Biochemist: The site mixes strands, helices and loops, with greasy side chains lying beside charged ones and beside backbone groups that need hydrogen-bond partners. How does a binder cover the greasy parts without leaving the polar ones unsatisfied? The target is a bacterial protein, or one domain of it, with weak similarity to a toxin. The binder is a nanobody, and both chains are numbered sequentially, without an antibody scheme.

Target: MEFNWSDDKNNLLLELRNVCFEDVVTSISNGKLLNIEKNPSKNFDNQYCLVVEISHYVYVVPFIKDKDLFFLKTIFPSRKQTKKYLGG

Starting nanobody: QVQLVESGGGMVQPGGSLRLSCAASGFTFRKTVMHWVRRAPGKGPEWVSTINSAGNFTSYADSVEGRFTISRDNAKNTLYLQMNSLKPEDTALYYCAKLLFPINRGGPDYWGQGTQVTVSS

Structural biologist: Every structure and outcome here is computed, reflecting how good an interface is predicted to be, with no experiment behind it. Each trial edits the best design so far, which we call the parent.

Biochemist: In the binder's CDR2, N52 rests against target I36 and hydrogen-bonds to its backbone. Is the N52T variant predicted to bind less well than the parent?

Structural biologist: Yes, far weaker binding is predicted, and the variant has no reliable placement on the target. Threonine is shorter and branches near the main chain, so it probably cannot reproduce the amide's hydrogen bond.

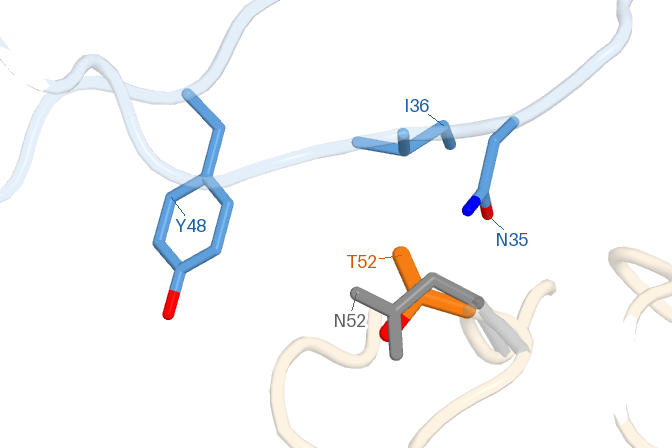
N52T overlaid on the parent's pose near target N35, I36 and Y48, with the old side chain gray, the new one orange and target residues blue. Here and below, any dashes link polar atoms that lie close in one sampled model; only those that persist from model to model count as bonds in the text.

Biochemist: Does N52E, at that same contact with I36, leave predicted binding unchanged?

Structural biologist: No, predicted binding drops sharply, and the docking is uncertain. Glutamate is longer, charged and unable to donate a hydrogen bond, any of which could make it a poor partner for this stretch of backbone.

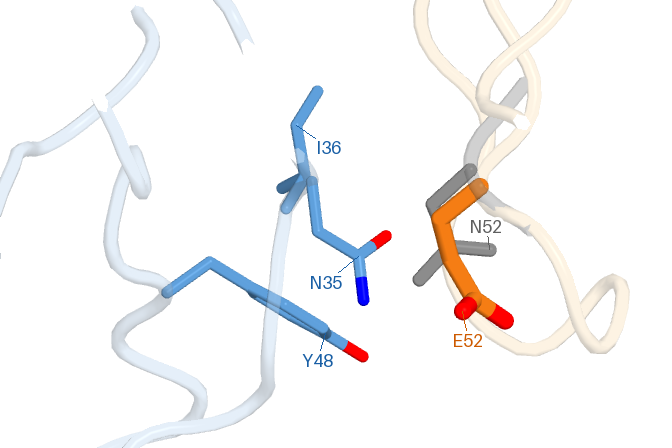
N52E, with target N35, I36 and Y48.

Biochemist: Binder F57, also in CDR2, lies against target I36, Y48, F63 and F70. True or false: F57K is expected to make a weaker binder.

Structural biologist: True, it is predicted to be much weaker, with no convincing complex. Those target residues form a hydrophobic, largely aromatic patch, where lysine would presumably lose water without finding a compensating charge.

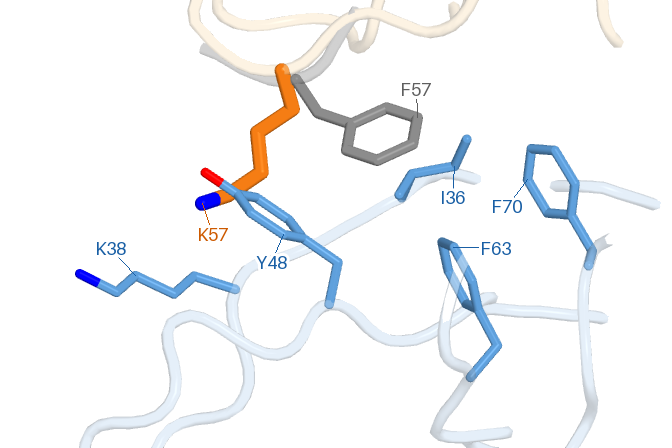
F57K overlaid on the parent's pose, with target I36, K38, Y48, F63 and F70.

Biochemist: F57H offers that patch a different ring. Should it be considered a downgrade?

Structural biologist: Yes, a large predicted downgrade, again without a trustworthy pose. A ring alone seems insufficient, perhaps because histidine is smaller and more polar than phenylalanine.

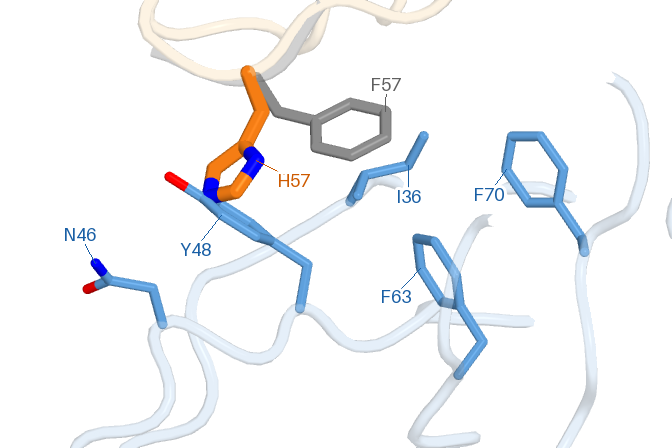
F57H overlaid on the parent's pose, with target I36, N46, Y48, F63 and F70.

Biochemist: N52S puts a small hydroxyl in place of the amide that bonds to target I36. Evaluate its effect on computed affinity.

Structural biologist: Predicted affinity decreases, though less than with threonine or glutamate, and the binding geometry is unresolved. Serine may be easier to accommodate while still falling short of the target backbone. N52 stays.

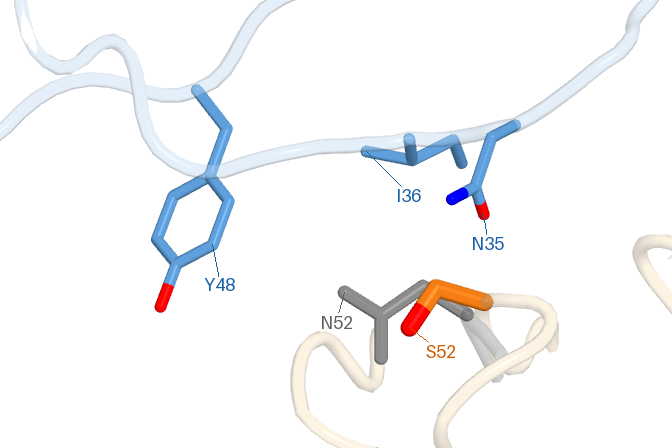
N52S, with target N35, I36 and Y48.

Biochemist: In CDR3, binder P102 only grazes target S29. State whether P102Y is favourable or unfavourable.

Structural biologist: Neither; it looks neutral in the prediction. Tyrosine brushes target M1 and S29 without settling against either, so its extra bulk apparently buys little. The parent keeps proline.

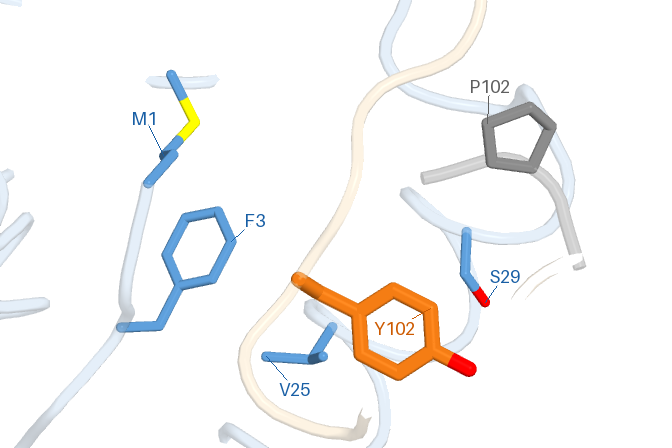
P102Y, with the parent overlaid on the variant's pose beside target M1, F3, V25 and S29.

Biochemist: Binder T50 in CDR2 lightly contacts target M1 and I36. Is T50N expected to give weaker binding?

Structural biologist: Yes, much weaker binding is predicted, and no dependable pose emerges. Such faint contacts do not explain so large a loss. Threonine might help shape the nanobody's own binding face, but that is conjecture.

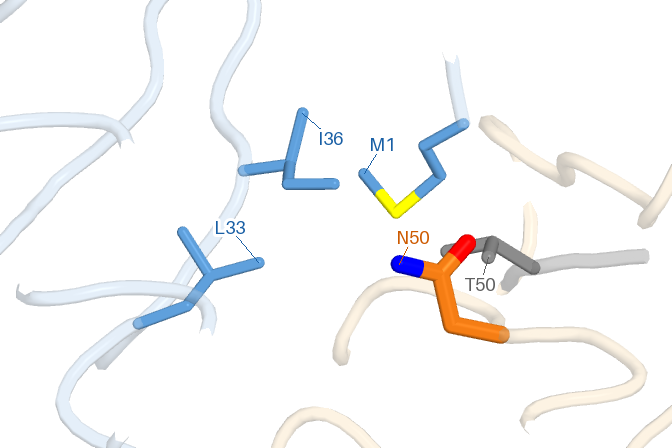
T50N, with target M1, L33 and I36.

Biochemist: Binder I103 in CDR3 has no consistent contact with the target. Does I103G leave modelled binding unchanged?

Structural biologist: No, predicted binding goes up, and this variant becomes the parent. Glycine makes no consistent contact either, but elsewhere a close approach between two negative charges, binder D62 and target D68, disappears. Glycine may let the loop relax and the nanobody sit a little differently; the local contacts give no explanation.

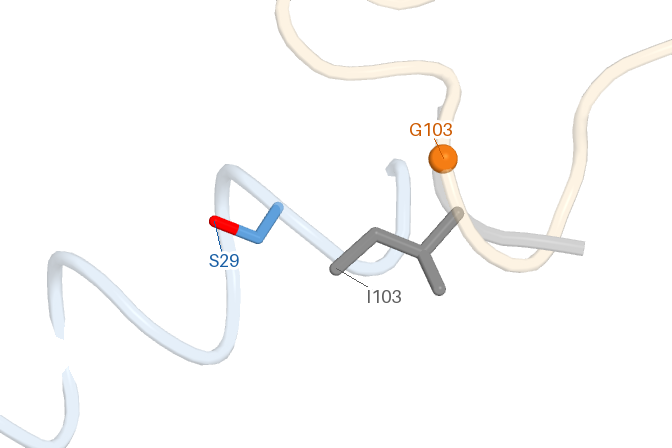
I103G, with target S29.

Biochemist: In this parent, binder F57 sits against target I36, Y48 and F63. True or false: F57T is predicted to weaken binding.

Structural biologist: True, the computed loss is large, and the nanobody cannot be placed with confidence. Threonine is probably too short and too polar to cover the patch.

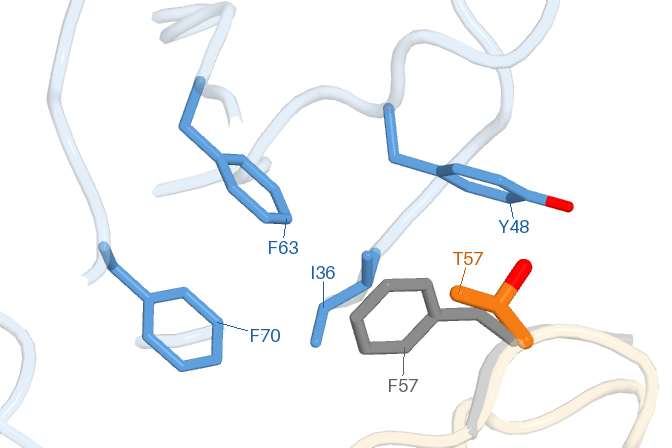
F57T overlaid on the parent's pose, with target I36, Y48, F63 and F70.

Biochemist: F57M presents a flexible hydrophobic chain to those same residues. Is that a downgrade from the parent?

Structural biologist: Yes, a severe one in the prediction, with no settled pose. Taken with lysine, histidine and threonine, it suggests that the patch needs size, flatness and hydrophobicity together, as phenylalanine supplies.

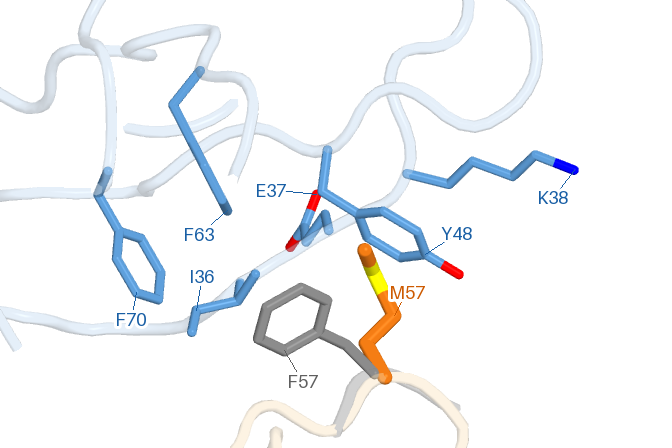
F57M overlaid on the parent's pose, with target I36, E37, K38, Y48, F63 and F70.

Biochemist: Binder S53 in CDR2 hydrogen-bonds to target N35 through both its backbone and its side chain. Evaluate the effect of S53R on modelled affinity.

Structural biologist: Predicted affinity increases, and S53R joins I103G in the parent. Arginine gives up the hydroxyl's bond but keeps the backbone bond to N35, lies along target N35 and Y85, and hydrogen-bonds to the backbone of target L34. Binder D62 also picks up contact with target K67. The likely advantage is reach: a long side chain provides packing surface and ends in hydrogen-bond donors suited to a backbone carbonyl.

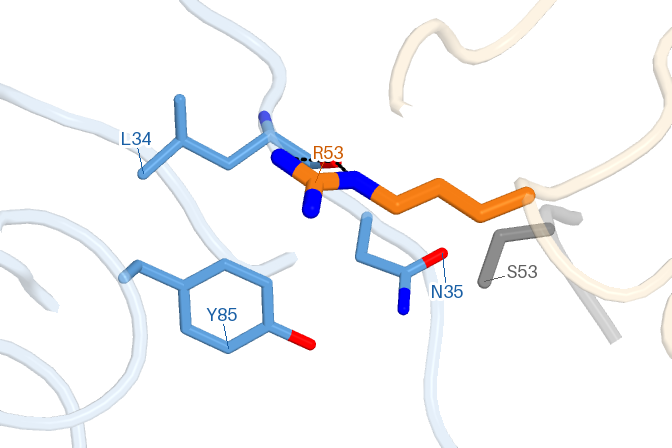
S53R, with target L34, N35 and Y85.

Biochemist: In CDR1, binder V33 nestles against target L33 and N35. Is V33Y favourable or unfavourable?

Structural biologist: Strongly unfavourable, according to the prediction, which yields no credible arrangement of the pair. Valine already meets the target here, so a much larger tyrosine may hold the surfaces apart and disturb the neighbouring hydrogen bonds.

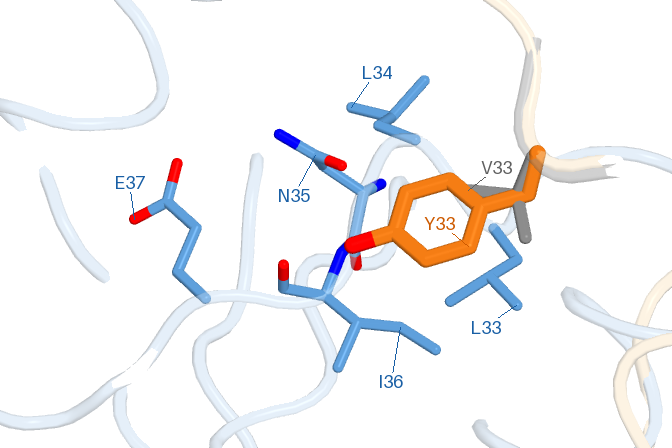
V33Y overlaid on the parent's pose, with target L33, L34, N35, I36 and E37.

Biochemist: Binder N56 in CDR2 makes a backbone hydrogen bond to target Y48 in the starting design, but has no persistent contact in the current parent. Is the N56D variant expected to bind less well?

Structural biologist: No, it is predicted to bind better, and the edit is carried forward. Aspartate only skims Y48, which does not account for the gain. An effect on the CDR2 turn or on longer-range electrostatics is possible.

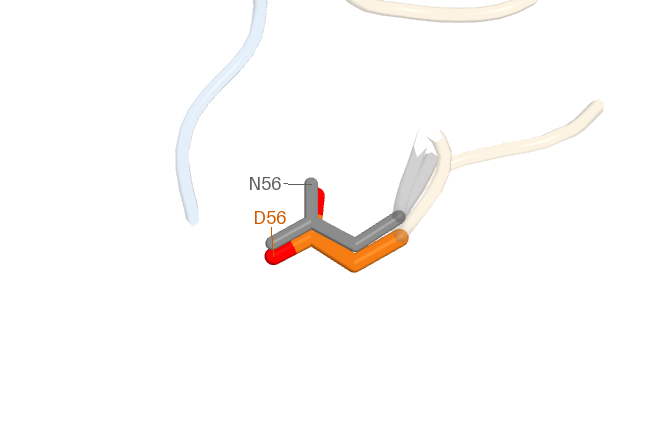
N56D, with no target residue close enough to be drawn.

Biochemist: Binder L99 in CDR3 leans on target G31. Does L99I leave predicted binding unchanged?

Structural biologist: No, modelled binding improves, so L99I enters the parent. Isoleucine still contacts G31, while further along the loop binder P102 gains contact with target F3 and V25, and binder F101 loses its contact with target I28. Moving the branch closer to the backbone seems to reposition CDR3, bringing proline onto a hydrophobic surface.

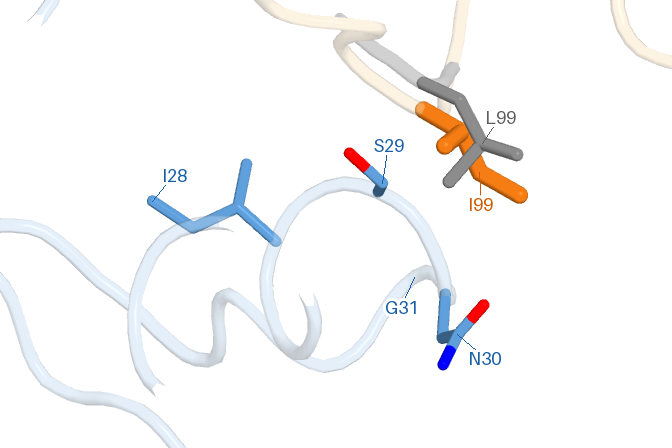
L99I, with target I28, S29, N30 and G31.

Biochemist: Binder R53 engages target L34, N35 and Y85. True or false: returning to serine with R53S is predicted to make this parent a weaker binder.

Structural biologist: True, it is expected to be weaker. Serine again makes its backbone and side-chain bonds to N35, but the bond to L34 and the packing against N35 and Y85 are gone. Arginine's reach appears to matter even with N56D/L99I present, and it stays.

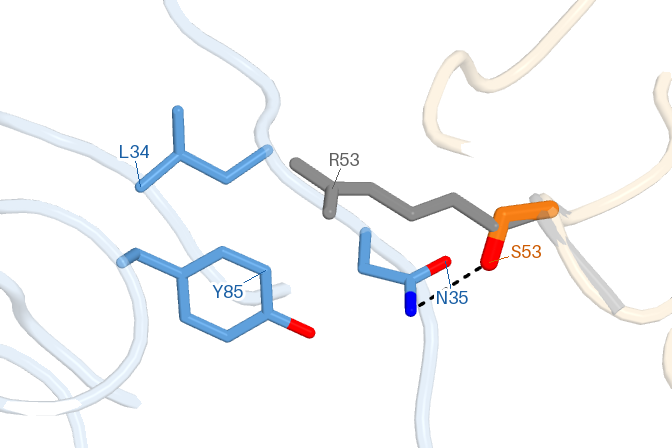
R53S, with target L34, N35 and Y85.

Biochemist: Binder P102 now rests on target F3, V25 and I28. Should P102L be considered a downgrade?

Structural biologist: No, it is predicted to be essentially a lateral move. Leucine keeps F3 and I28 and exchanges V25 for target M1, plausibly trading one hydrophobic contact for another of similar worth. The parent is unchanged.

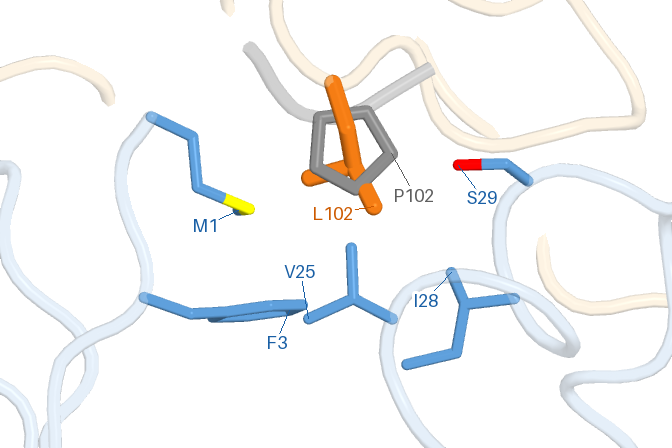
P102L, with target M1, F3, V25, I28 and S29.

Biochemist: R53G places glycine at the position that contacts target L34, N35 and Y85. Evaluate its effect on predicted affinity.

Structural biologist: Computed affinity decreases greatly. Glycine scarcely reaches N35, and even the backbone hydrogen bond that serine preserves is lost. In CDR3, binder P102 leaves target F3 and V25, while binder F101 gains contact with target M1. Removing the side chain may loosen CDR2 enough to shift the wider interface.

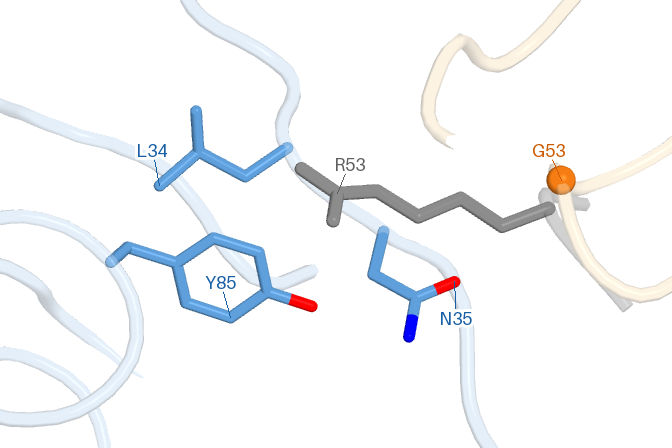
R53G, with target L34, N35 and Y85.

Biochemist: Which design comes out best overall?

Structural biologist: The one carrying S53R/N56D/L99I/I103G. It is predicted to bind far better than the start, and its interface is modelled with confidence.

Its sequence: QVQLVESGGGMVQPGGSLRLSCAASGFTFRKTVMHWVRRAPGKGPEWVSTINRAGDFTSYADSVEGRFTISRDNAKNTLYLQMNSLKPEDTALYYCAKILFPGNRGGPDYWGQGTQVTVSS

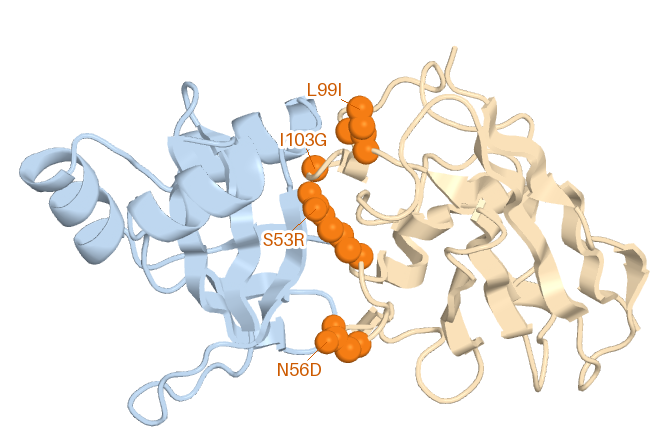
The whole final complex, with the target pale blue, the binder pale orange and the side chains that differ from the start as orange spheres.

Biochemist: So what does this target want from a binder?

Structural biologist: The predictions favour a CDR2 that hydrogen-bonds to the target strand from L34 to I36 and covers the aromatic patch beside it. That means asparagine at binder position 52 for the I36 backbone, arginine at 53 for L34, N35 and Y85, and phenylalanine at 57 for I36, Y48 and F63. Nearby, they favour compact valine over tyrosine at 33 and threonine over asparagine at 50.

In CDR3 they favour isoleucine at 99 against target G31, and accept either proline or leucine at 102 against target F3 and I28. Glycine at 103 and CDR2's aspartate at 56 help in the predictions too, probably indirectly.

The framework also takes part in the modelled interface, although no trial tests it. Binder W47 meets target M1, K65 and F70. Target K65 also contacts binder S59, hydrogen-bonds to the backbone of binder Y60 and forms a salt bridge with binder E65, while binder D62 engages target K67 and D68.

The predictions argue against shortening or charging the side chain at binder position 52, trimming the one at 53, adding a bulky ring at 33, or exchanging the phenyl ring at 57 for something polar, small or flexible.